# A nanobody against a spirochete thioredoxin

This site on a Spirochaetota thioredoxin asks a binder to handle two kinds of chemistry at once. Exposed aromatic and aliphatic side chains offer surface to bury, but they lie among acidic and basic groups that are costly to strip of water without supplying a partner. The structures and all effects on binding described here are computed predictions, not measurements.

Target sequence: MIQKLNAEQCGQAMKDGEFDAAIRNAAARVAIILTQSWCPQWPMMRSWLEKGAQEAGAEVFFVEYDREAFFEPFMAFKEDTLGNRNVPYVRYYRDGSLVAQSNYLAKDGFVKNFSR

Starting nanobody: QVQLVESGGGLVQAGGSLRLSCAASGRTSRLYAMGWFRQAQGKEREFVATIILRGGDTYYTNSVKGRFTISRDDATNTVYLQMNSLKPEDTAIYYCAASRIGFGGFGYLIEPYNYWGQGTQVTVSS

This is the structural model for those sequences.
Amino acid sequence: MIQKLNAEQCGQAMKDGEFDAAIRNAAARVAIILTQSWCPQWPMMRSWLEKGAQEAGAEVFFVEYDREAFFEPFMAFKEDTLGNRNVPYVRYYRDGSLVAQSNYLAKDGFVKNFSR
Amino acid sequence: QVQLVESGGGLVQAGGSLRLSCAASGRTSRLYAMGWFRQAQGKEREFVATIILRGGDTYYTNSVKGRFTISRDDATNTVYLQMNSLKPEDTAIYYCAASRIGFGGFGYLIEPYNYWGQGTQVTVSS
């Protein structure tokens, strides 16, 4: 239900400008969370994320990109291509299409973003 | 990519004032915030003050509120720390730091700051 993105998946996203269709279509609803390990809002989100994913019927992928060898280029990708300069950053997909984006929200806000 | 250069440190008597400057150069258009940290001998680097470059919101550690003021020169990518009513416990190396990432209310953490100056010594004698 909640999986870490690997280096190949992140590398492909940087090259293509979007996460691969296999990730975006892992379920009817998918969330991809881009975050840094120091951010206190990330553990706050983790504390309810499993329940929120269950309530939404969603698969969740994440990366703490500050702990990866690709930190700098991935940060640039997030800023320049994805247009987001905050963490945690959540991309919401329905049937492979991006339907919402957010930074930190509580569980109910996370679940609601799949209905947009 | 971004260079930060501090100036204005020195020796001052307790009760005195100093003004630190930090000039940012290079690719500064993506900076989110600039701030000051300090490190006393034998201690870990600690947050002093930060300013969000868009909008000008400022944040301070409790021990310097009312005595220190962080400010920015709109024209020059320079941030200042006015330090008044200095105490011996303010003695430290003061480091300028800059962040590219928005940190919400967590600007007191070291990790969001991507760029650091070499530091300037402030010594407050009794």
């Amino acid at each position: 239900m909640i999986q870490k993105l690997n280096a190949e998946q992140c590398g492909q996203a940087m090259k293509d400008g979007e996460f691969d269709a296999a990730i975006r279509n892992a379920a009817a609803r998918v969330a991809i969370i881009l975050t840094q390990s120091w951010c206190p809002q990330w553990p706050m989100m983790r504390s309810w994320l499993e329940k929120g994913a269950q309530e939404a019927g969603a698969e969740v992928f994440f990366v703490e990109y500050d702990r990866e060898a690709f930190f700098e280029p991935f940060m640039a990708f997030k800023e320049d291509t994805l247009g987001n300069r905050n963490v945690p950053y959540v991309r919401y997909y329905r049937d492979g299409s991006l339907v919402a984006q957010s930074n930190y929200l509580a569980k109910d806000g996370f679940v609601k973003n799949f209905s947009r | 990519q971004v260079q930060l250069v501090e100036s204005g440190g020195g020796l001052v008597q307790a009760g005195g004032s100093l003004r630190l400057s930090c000039a940012a150069s290079g690719r500064t258009s993506r900076l989110y915030a600039m701030g000051w940290f300090r490190q006393a001998q034998g201690k870990e680097r600690e947050f002093v003050a930060t300013i969000i470059l868009r909008g000008g919101d400022t944040y301070y550690t409790n021990s310097v509120k009312g005595r220190f003021t962080i400010s920015r020169d709109d024209a020059t990518n320079t941030v200042y720390l006015q330090m008044n009513s200095l105490k011996p416990e303010d003695t430290a190396i003061y480091y300028c730091a800059a962040s590219r990432i928005g940190f919400g209310g967590f600007g007191y953490l070291i990790e969001p700051y991507n760029y650091w100056g070499q530091g300037t010594q402030v010594t407050v004698s009794s």

Numbering is sequential along each chain, not an antibody scheme. At the outset, the nanobody's CDR1 residue Arg30 pairs with target Glu79 and Asp80. In CDR3, Arg100 pairs with target Glu72 and Glu79, Phe106 lies against Pro40 and Gln41, and Leu109, Glu111 and Pro112 gather around Trp38.

Mutations are always in the nanobody, and the partners named for them belong to the target. Each variant is built on and compared with the reference, the best design so far.

## 1. G102D + N114Y

In CDR3, Gly102 makes a main-chain hydrogen bond with target Arg85, and Asn114 only grazes Met75. The pair is predicted to be advantageous and becomes the reference. Asp102 keeps the bond and leans on Arg85 and Asn86, while Tyr114 lies against Phe71 and Glu72, hydrogen bonding to the latter. Nanobody Ile101 also reaches Trp38. Both new side chains add contact, so either could be responsible.

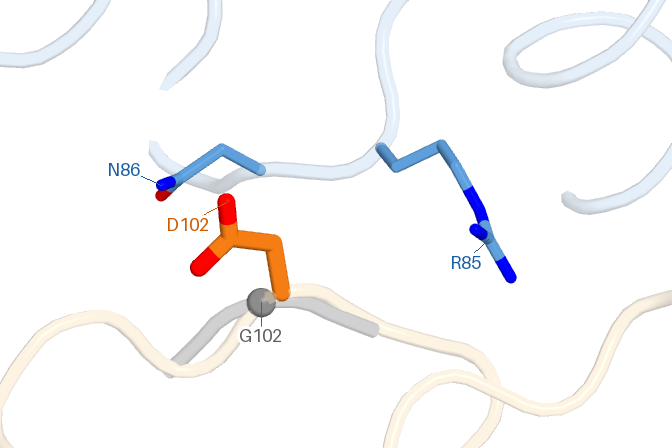
G102D beside target Arg85 and Asn86, with the old side chain gray, the new one orange and target residues blue. Only one of the repeated predictions is pictured each time, with dashes for its possible hydrogen bonds; the description keeps to bonds found in a majority of the models.

## 2. I101L + F106Y

Ile101 rests against target Gln36, Trp38 and Val87, and Phe106 against Pro40 and Gln41. Together these conservative changes are predicted to be severely damaging. No reliable binding arrangement emerges, so there are no contacts to show whether the shifted branch or the added hydroxyl is the trouble.

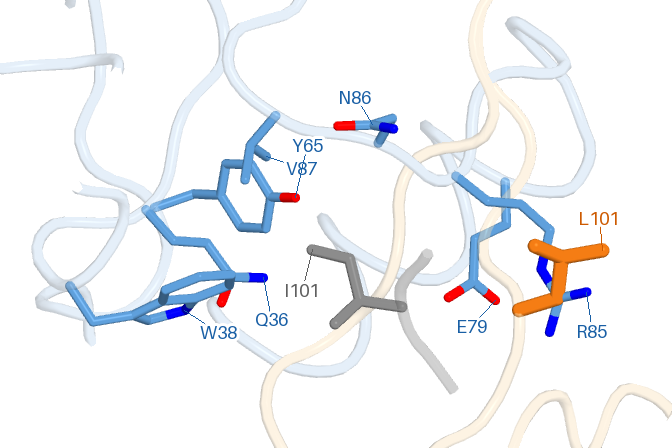
I101L overlaid on the reference pose, with target Gln36, Trp38 and Val87 among the residues drawn.

## 3. D102H + E111G + P112A

Asp102 contacts target Arg85 and Asn86, while Glu111 and Pro112 both touch Trp38. The prediction is advantageous, and all three mutations are carried forward. His102 preserves the main-chain bond to Arg85, Ala112 still meets Trp38, and the Gly111 backbone now hydrogen bonds to that tryptophan. Nanobody Ile101 gains Arg85 and Asn86, although Leu109 leaves Trp38. Smaller residues may let the loop settle around the indole, but shedding two negative charges could matter too.

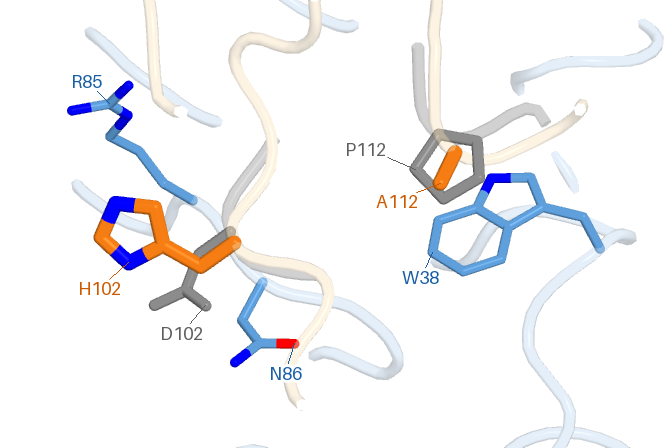
D102H and P112A with target Trp38, Arg85 and Asn86.

## 4. Y32W + G111R

Tyr32, in CDR1, just brushes target Arg85, and Gly111 makes its backbone bond to Trp38. This variant is predicted to be strongly damaging. Trp32 remains marginal. Arg111 touches Trp38, hydrogen bonds to Ser37 and forms a salt bridge with Asp66, but it approaches the positive Arg67 and gives up the backbone bond. Those costs may outweigh the new pairings, though Trp32 could contribute.

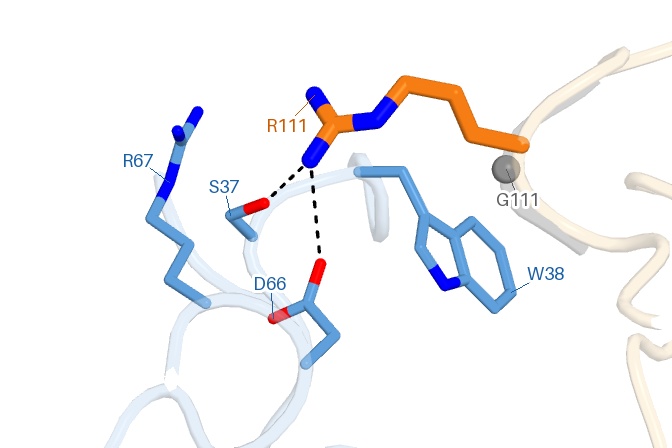
G111R among target Ser37, Trp38, Asp66 and Arg67.

## 5. I101Y + F103T + F106A

Ile101 sits among target Trp38, Arg85, Asn86 and Val87, Phe103 touches Trp38, and Phe106 covers Pro40 and Gln41. Heavy damage is predicted, and the nanobody cannot be placed with confidence. Removing two aromatic rings while enlarging a well-surrounded residue plausibly disrupts the hydrophobic fit.

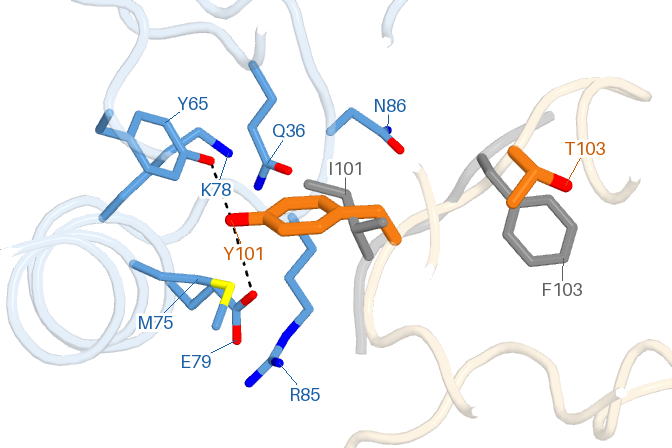
I101Y and F103T with target residues including Gln36, Glu79, Arg85 and Asn86.

## 6. R30N + I101L

Arg30 pairs with target Asp80 and makes a backbone bond to Arg85, whose positive charge lies near its own. Ile101 contacts Trp38, Arg85, Asn86 and Val87. The combination is predicted to be advantageous and is the new reference.

Asn30 keeps the backbone bond while shedding both the salt bridge and the repulsion, and Leu101 retains isoleucine's partners. Elsewhere in the nanobody, His102 gains a backbone bond to Asn86 and Leu109 returns to Trp38, though Arg100 now lies near Arg85's charge. A better-seated CDR3 may explain the gain. Leucine at 101, also present in variant 2, is evidently acceptable in this setting.

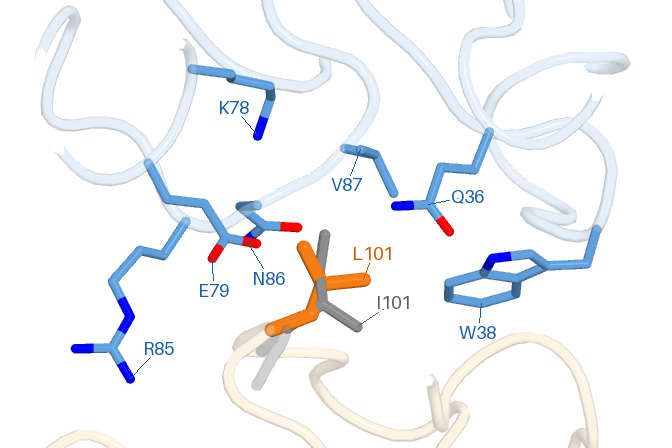
I101L with target residues including Trp38, Arg85, Asn86 and Val87.

## 7. N30H + Y114P

Asn30 supplies a backbone bond to target Arg85, while Tyr114 spans Phe71, Glu72 and Met75 and hydrogen bonds to Glu72. These mutations are predicted to be damaging. His30 merely rests against Arg85, and Pro114 keeps Phe71 and Met75 but loses Glu72. Each position forfeits a hydrogen bond, a reasonable explanation for the decline.

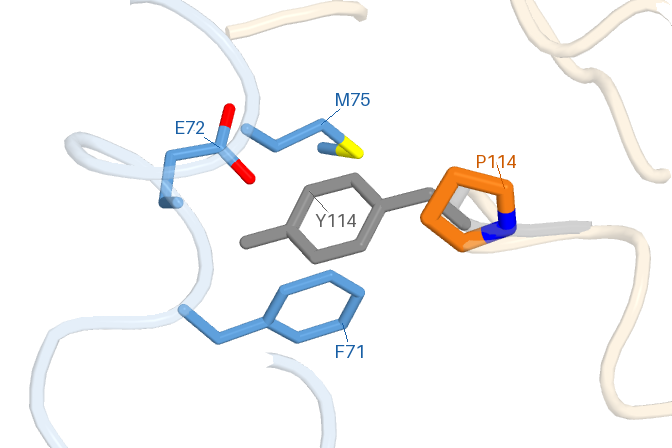
Y114P facing target Phe71, Glu72 and Met75.

## 8. N30D + A112V

Asn30 is bonded to target Arg85 through the backbone, and Ala112 touches Trp38. The predicted effect is very damaging. Asp30 gains a salt bridge with Arg85, but loses the backbone bond and lies near the negative Asp80. Val112 still meets Trp38, while nanobody Leu101 pulls away from Arg85, Asn86 and Val87. Either the new charge or the branched valine may be unseating CDR3.

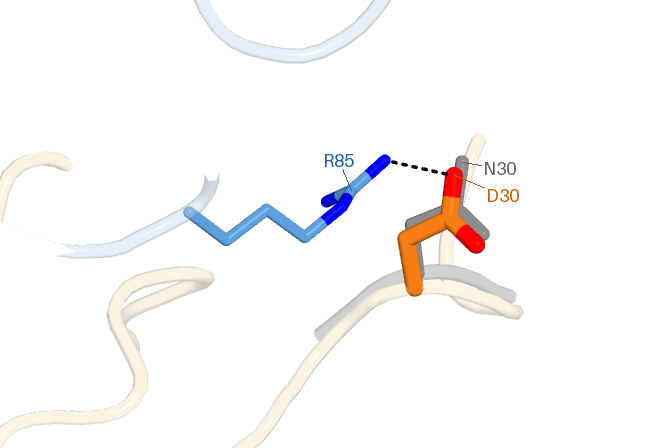
N30D next to target Arg85.

## 9. L31R + G111A + Y114N

Leu31 makes only glancing contact with target Arg85, Gly111 bonds to Trp38, and Tyr114 covers Phe71, Glu72 and Met75. The set is predicted to be severely damaging and yields no dependable complex. Losing the tyrosine ring is one candidate cause, as are a positive charge near Arg85 and a methyl group beside Trp38.

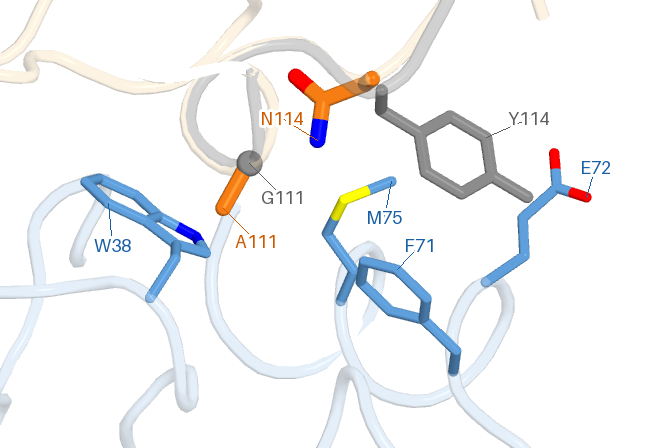
Y114N and G111A overlaid on the reference pose, with target Trp38, Phe71, Glu72 and Met75.

## 10. G111E + Y114F

Gly111 hydrogen bonds to target Trp38, and Tyr114 to Glu72. Here the prediction is strongly damaging, with the docking left uncertain. Phenylalanine lacks the hydroxyl that can donate to a carboxylate. Glu111 was present in earlier references, so any harm from it would depend on later changes, such as the neighboring Ala112.

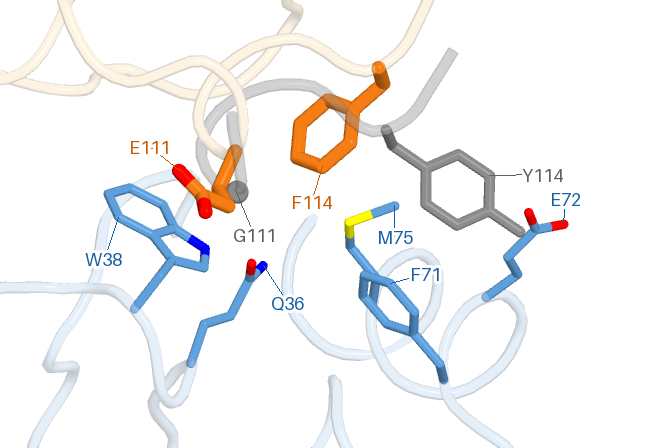
Y114F and G111E with target Gln36, Trp38, Phe71, Glu72 and Met75.

## 11. L101N + Y114W

Leu101 nestles among target Trp38, Arg85, Asn86 and Val87, and Tyr114 lies across Phe71, Glu72 and Met75. Changing both is predicted to be highly damaging. Asn101 exchanges all that packing for a hydrogen bond to Gln36. Trp114 keeps Phe71 and a bond to Glu72 but misses Met75. Nanobody Arg100 also loses Asp80, and His102 its bond to Asn86. A polar amide seems a poor substitute for leucine, although the larger ring may share the blame.

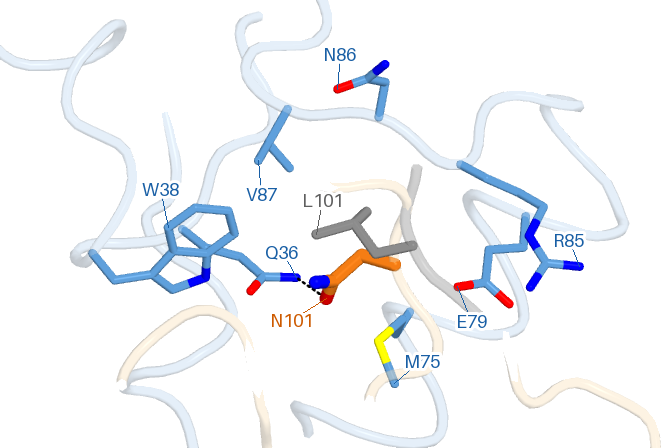
L101N with target residues including Gln36, Trp38 and Val87.

## 12. L101V + F106Y

Leu101 links target Trp38 to the Arg85–Val87 loop, while Phe106 lies on Pro40 and Gln41. This pair is predicted to be damaging. Tyr106 keeps the same partners, but Val101 reaches only Trp38 and Val87. The nanobody's Arg100–Asp80 and His102–Asn86 interactions disappear, despite a new bond from its Tyr115 to Glu72. Valine may be too short, though F106Y has now appeared in two unfavorable variants.

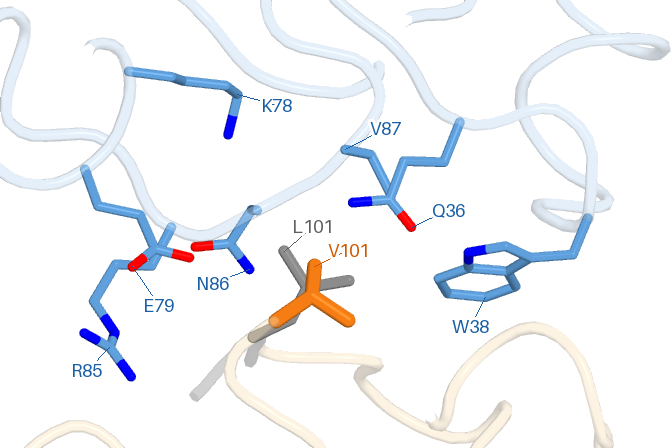
L101V with target residues including Trp38, Arg85, Asn86 and Val87.

## 13. Y32A + R100H

Tyr32 skims target Arg85. Arg100 forms salt bridges with Glu79 and Asp80 and a backbone bond to Arg85. Damage is predicted for this variant. Ala32 stays peripheral, and His100 keeps the backbone bond and hydrogen bonds to Glu79, but the salt bridges are gone. Nanobody Leu101 also loses Asn86 and Val87. Histidine, shorter and mostly neutral, probably serves the acidic pair less well.

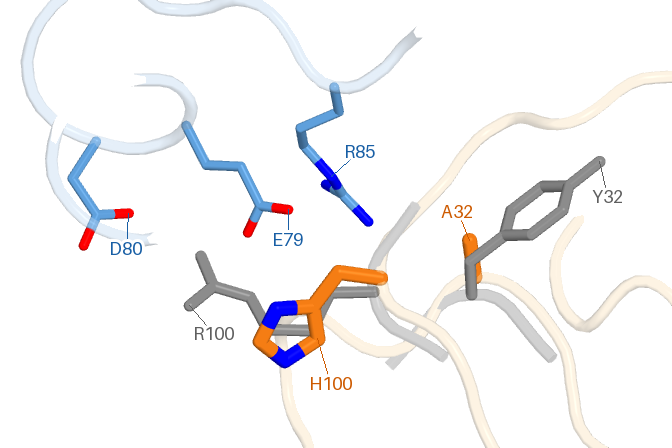
R100H and Y32A with target Glu79, Asp80 and Arg85.

## 14. L31Y + Y32W

Both CDR1 residues lie at the fringe of target Arg85. Enlarging them is predicted to be severely damaging. Neither new ring finds a consistent partner, and nanobody Asn30 loses its backbone bond to Arg85. The extra bulk may reshape CDR1, which would let residues with little target contact affect the interface indirectly.

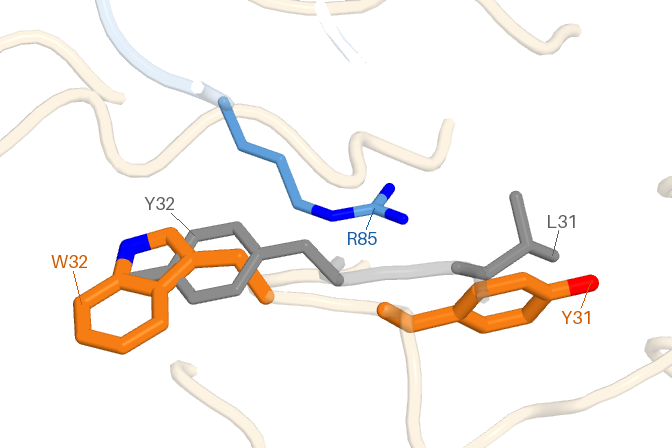
L31Y and Y32W with target Arg85.

## 15. R100K + F106A + G111M

Arg100 engages target Glu79, Asp80 and Arg85, Phe106 covers Pro40 and Gln41, and Gly111 bonds to Trp38. The result is predicted to be very damaging, and no trustworthy arrangement is found. Lysine keeps the charge without arginine's broad hydrogen-bonding group, but with a ring removed and a glycine replaced as well, it cannot be judged alone.

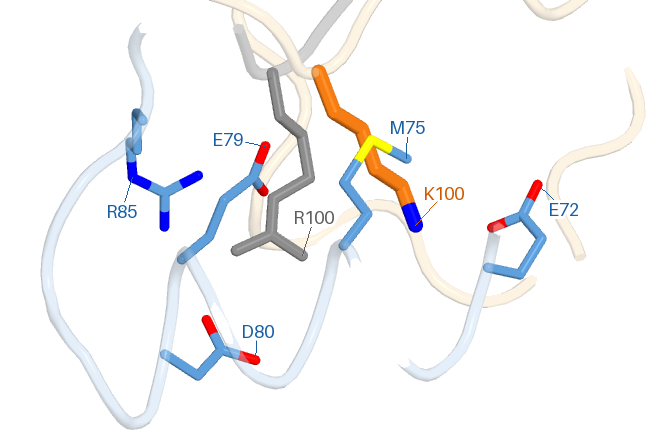
R100K with target Glu72, Met75, Glu79, Asp80 and Arg85.

## 16. L101D + Y114D

Leu101 contacts target Trp38 and the Arg85–Val87 loop, and Tyr114 the helix bearing Phe71 and Glu72. The two aspartates are predicted to be strongly damaging, leaving the binding mode unresolved. Both replace hydrophobic surface with a carboxylate that is expensive to bury, and Asp114 would probably face the like charge of Glu72.

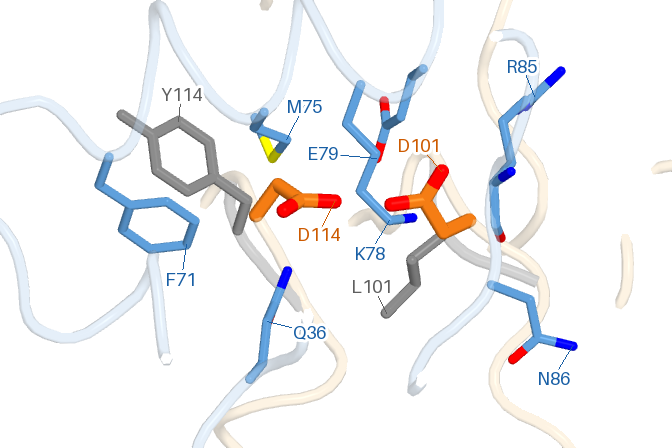
L101D and Y114D overlaid on the reference pose, with target residues including Phe71, Met75, Arg85 and Asn86.

## 17. R100I + F106W

Arg100 pairs with target Glu79 and Asp80, and Phe106 sits against Pro40 and Gln41. Severe damage is predicted, again without a credible complex. Isoleucine offers the acids no countercharge, and tryptophan may be too large for the phenylalanine's place.

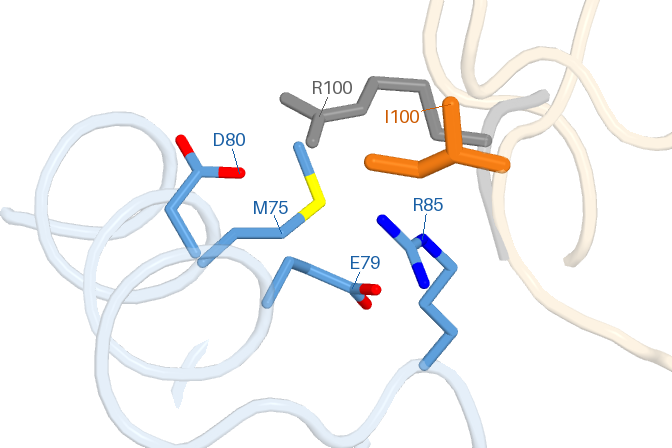
R100I with target Met75, Glu79, Asp80 and Arg85.

## 18. H102Q + F103L + Y114H

His102 makes backbone bonds to target Arg85 and Asn86, Phe103 lightly touches Trp38, and Tyr114 covers Phe71, Glu72 and Met75. The trio is predicted to be highly damaging. Gln102 holds Arg85 but loses Asn86, Leu103 has no stable partner, and His114 loses Glu72. Nanobody Arg100 switches from Asp80 to Glu72, which Tyr115 also engages, and Leu101 leaves Arg85. The rearranged contacts apparently fail to replace those lost.

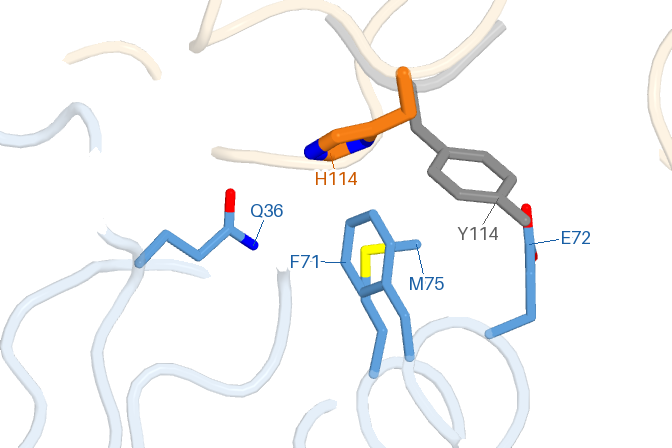
Y114H with target Gln36, Phe71, Glu72 and Met75.

## The final design

The best design is variant 6, carrying R30N + I101L + G102H + E111G + P112A + N114Y. Its interface is modelled with confidence, and it is predicted to be far better than the starting nanobody.

Final nanobody: QVQLVESGGGLVQAGGSLRLSCAASGRTSNLYAMGWFRQAQGKEREFVATIILRGGDTYYTNSVKGRFTISRDDATNTVYLQMNSLKPEDTAIYYCAASRLHFGGFGYLIGAYYYWGQGTQVTVSS

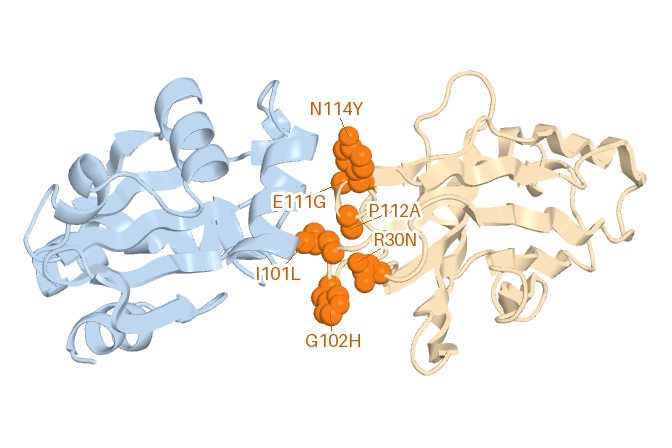
The final complex, with the target pale blue, the nanobody pale orange and side chains that differ from the start as orange spheres.

## What this target wants

Every variant combines mutations, so individual preferences remain inferences. The predictions favor a CDR3 with arginine at 100 facing target Glu79 and Asp80, and a leucine-sized aliphatic residue at 101 between Trp38 and the Arg85–Val87 loop. Histidine at 102 supports backbone bonds to Arg85 and Asn86, with neutral Asn30 bonding to Arg85 from CDR1.

Around target Trp38 and Pro40, they favor hydrophobic Phe106 and Leu109 alongside small Gly111 and Ala112. At 114 they favor tyrosine, which both covers Phe71 and Met75 and hydrogen bonds to Glu72.

They argue against polar or shortened side chains at 101, replacing Arg100, Phe106 or Tyr114, and adding bulk at 31 and 32. Once 111 and 112 are small, enlarging either is also disfavored. New salt bridges deserve caution here, since Asp30 and Arg111 each find an opposite charge only to meet a like charge beside it.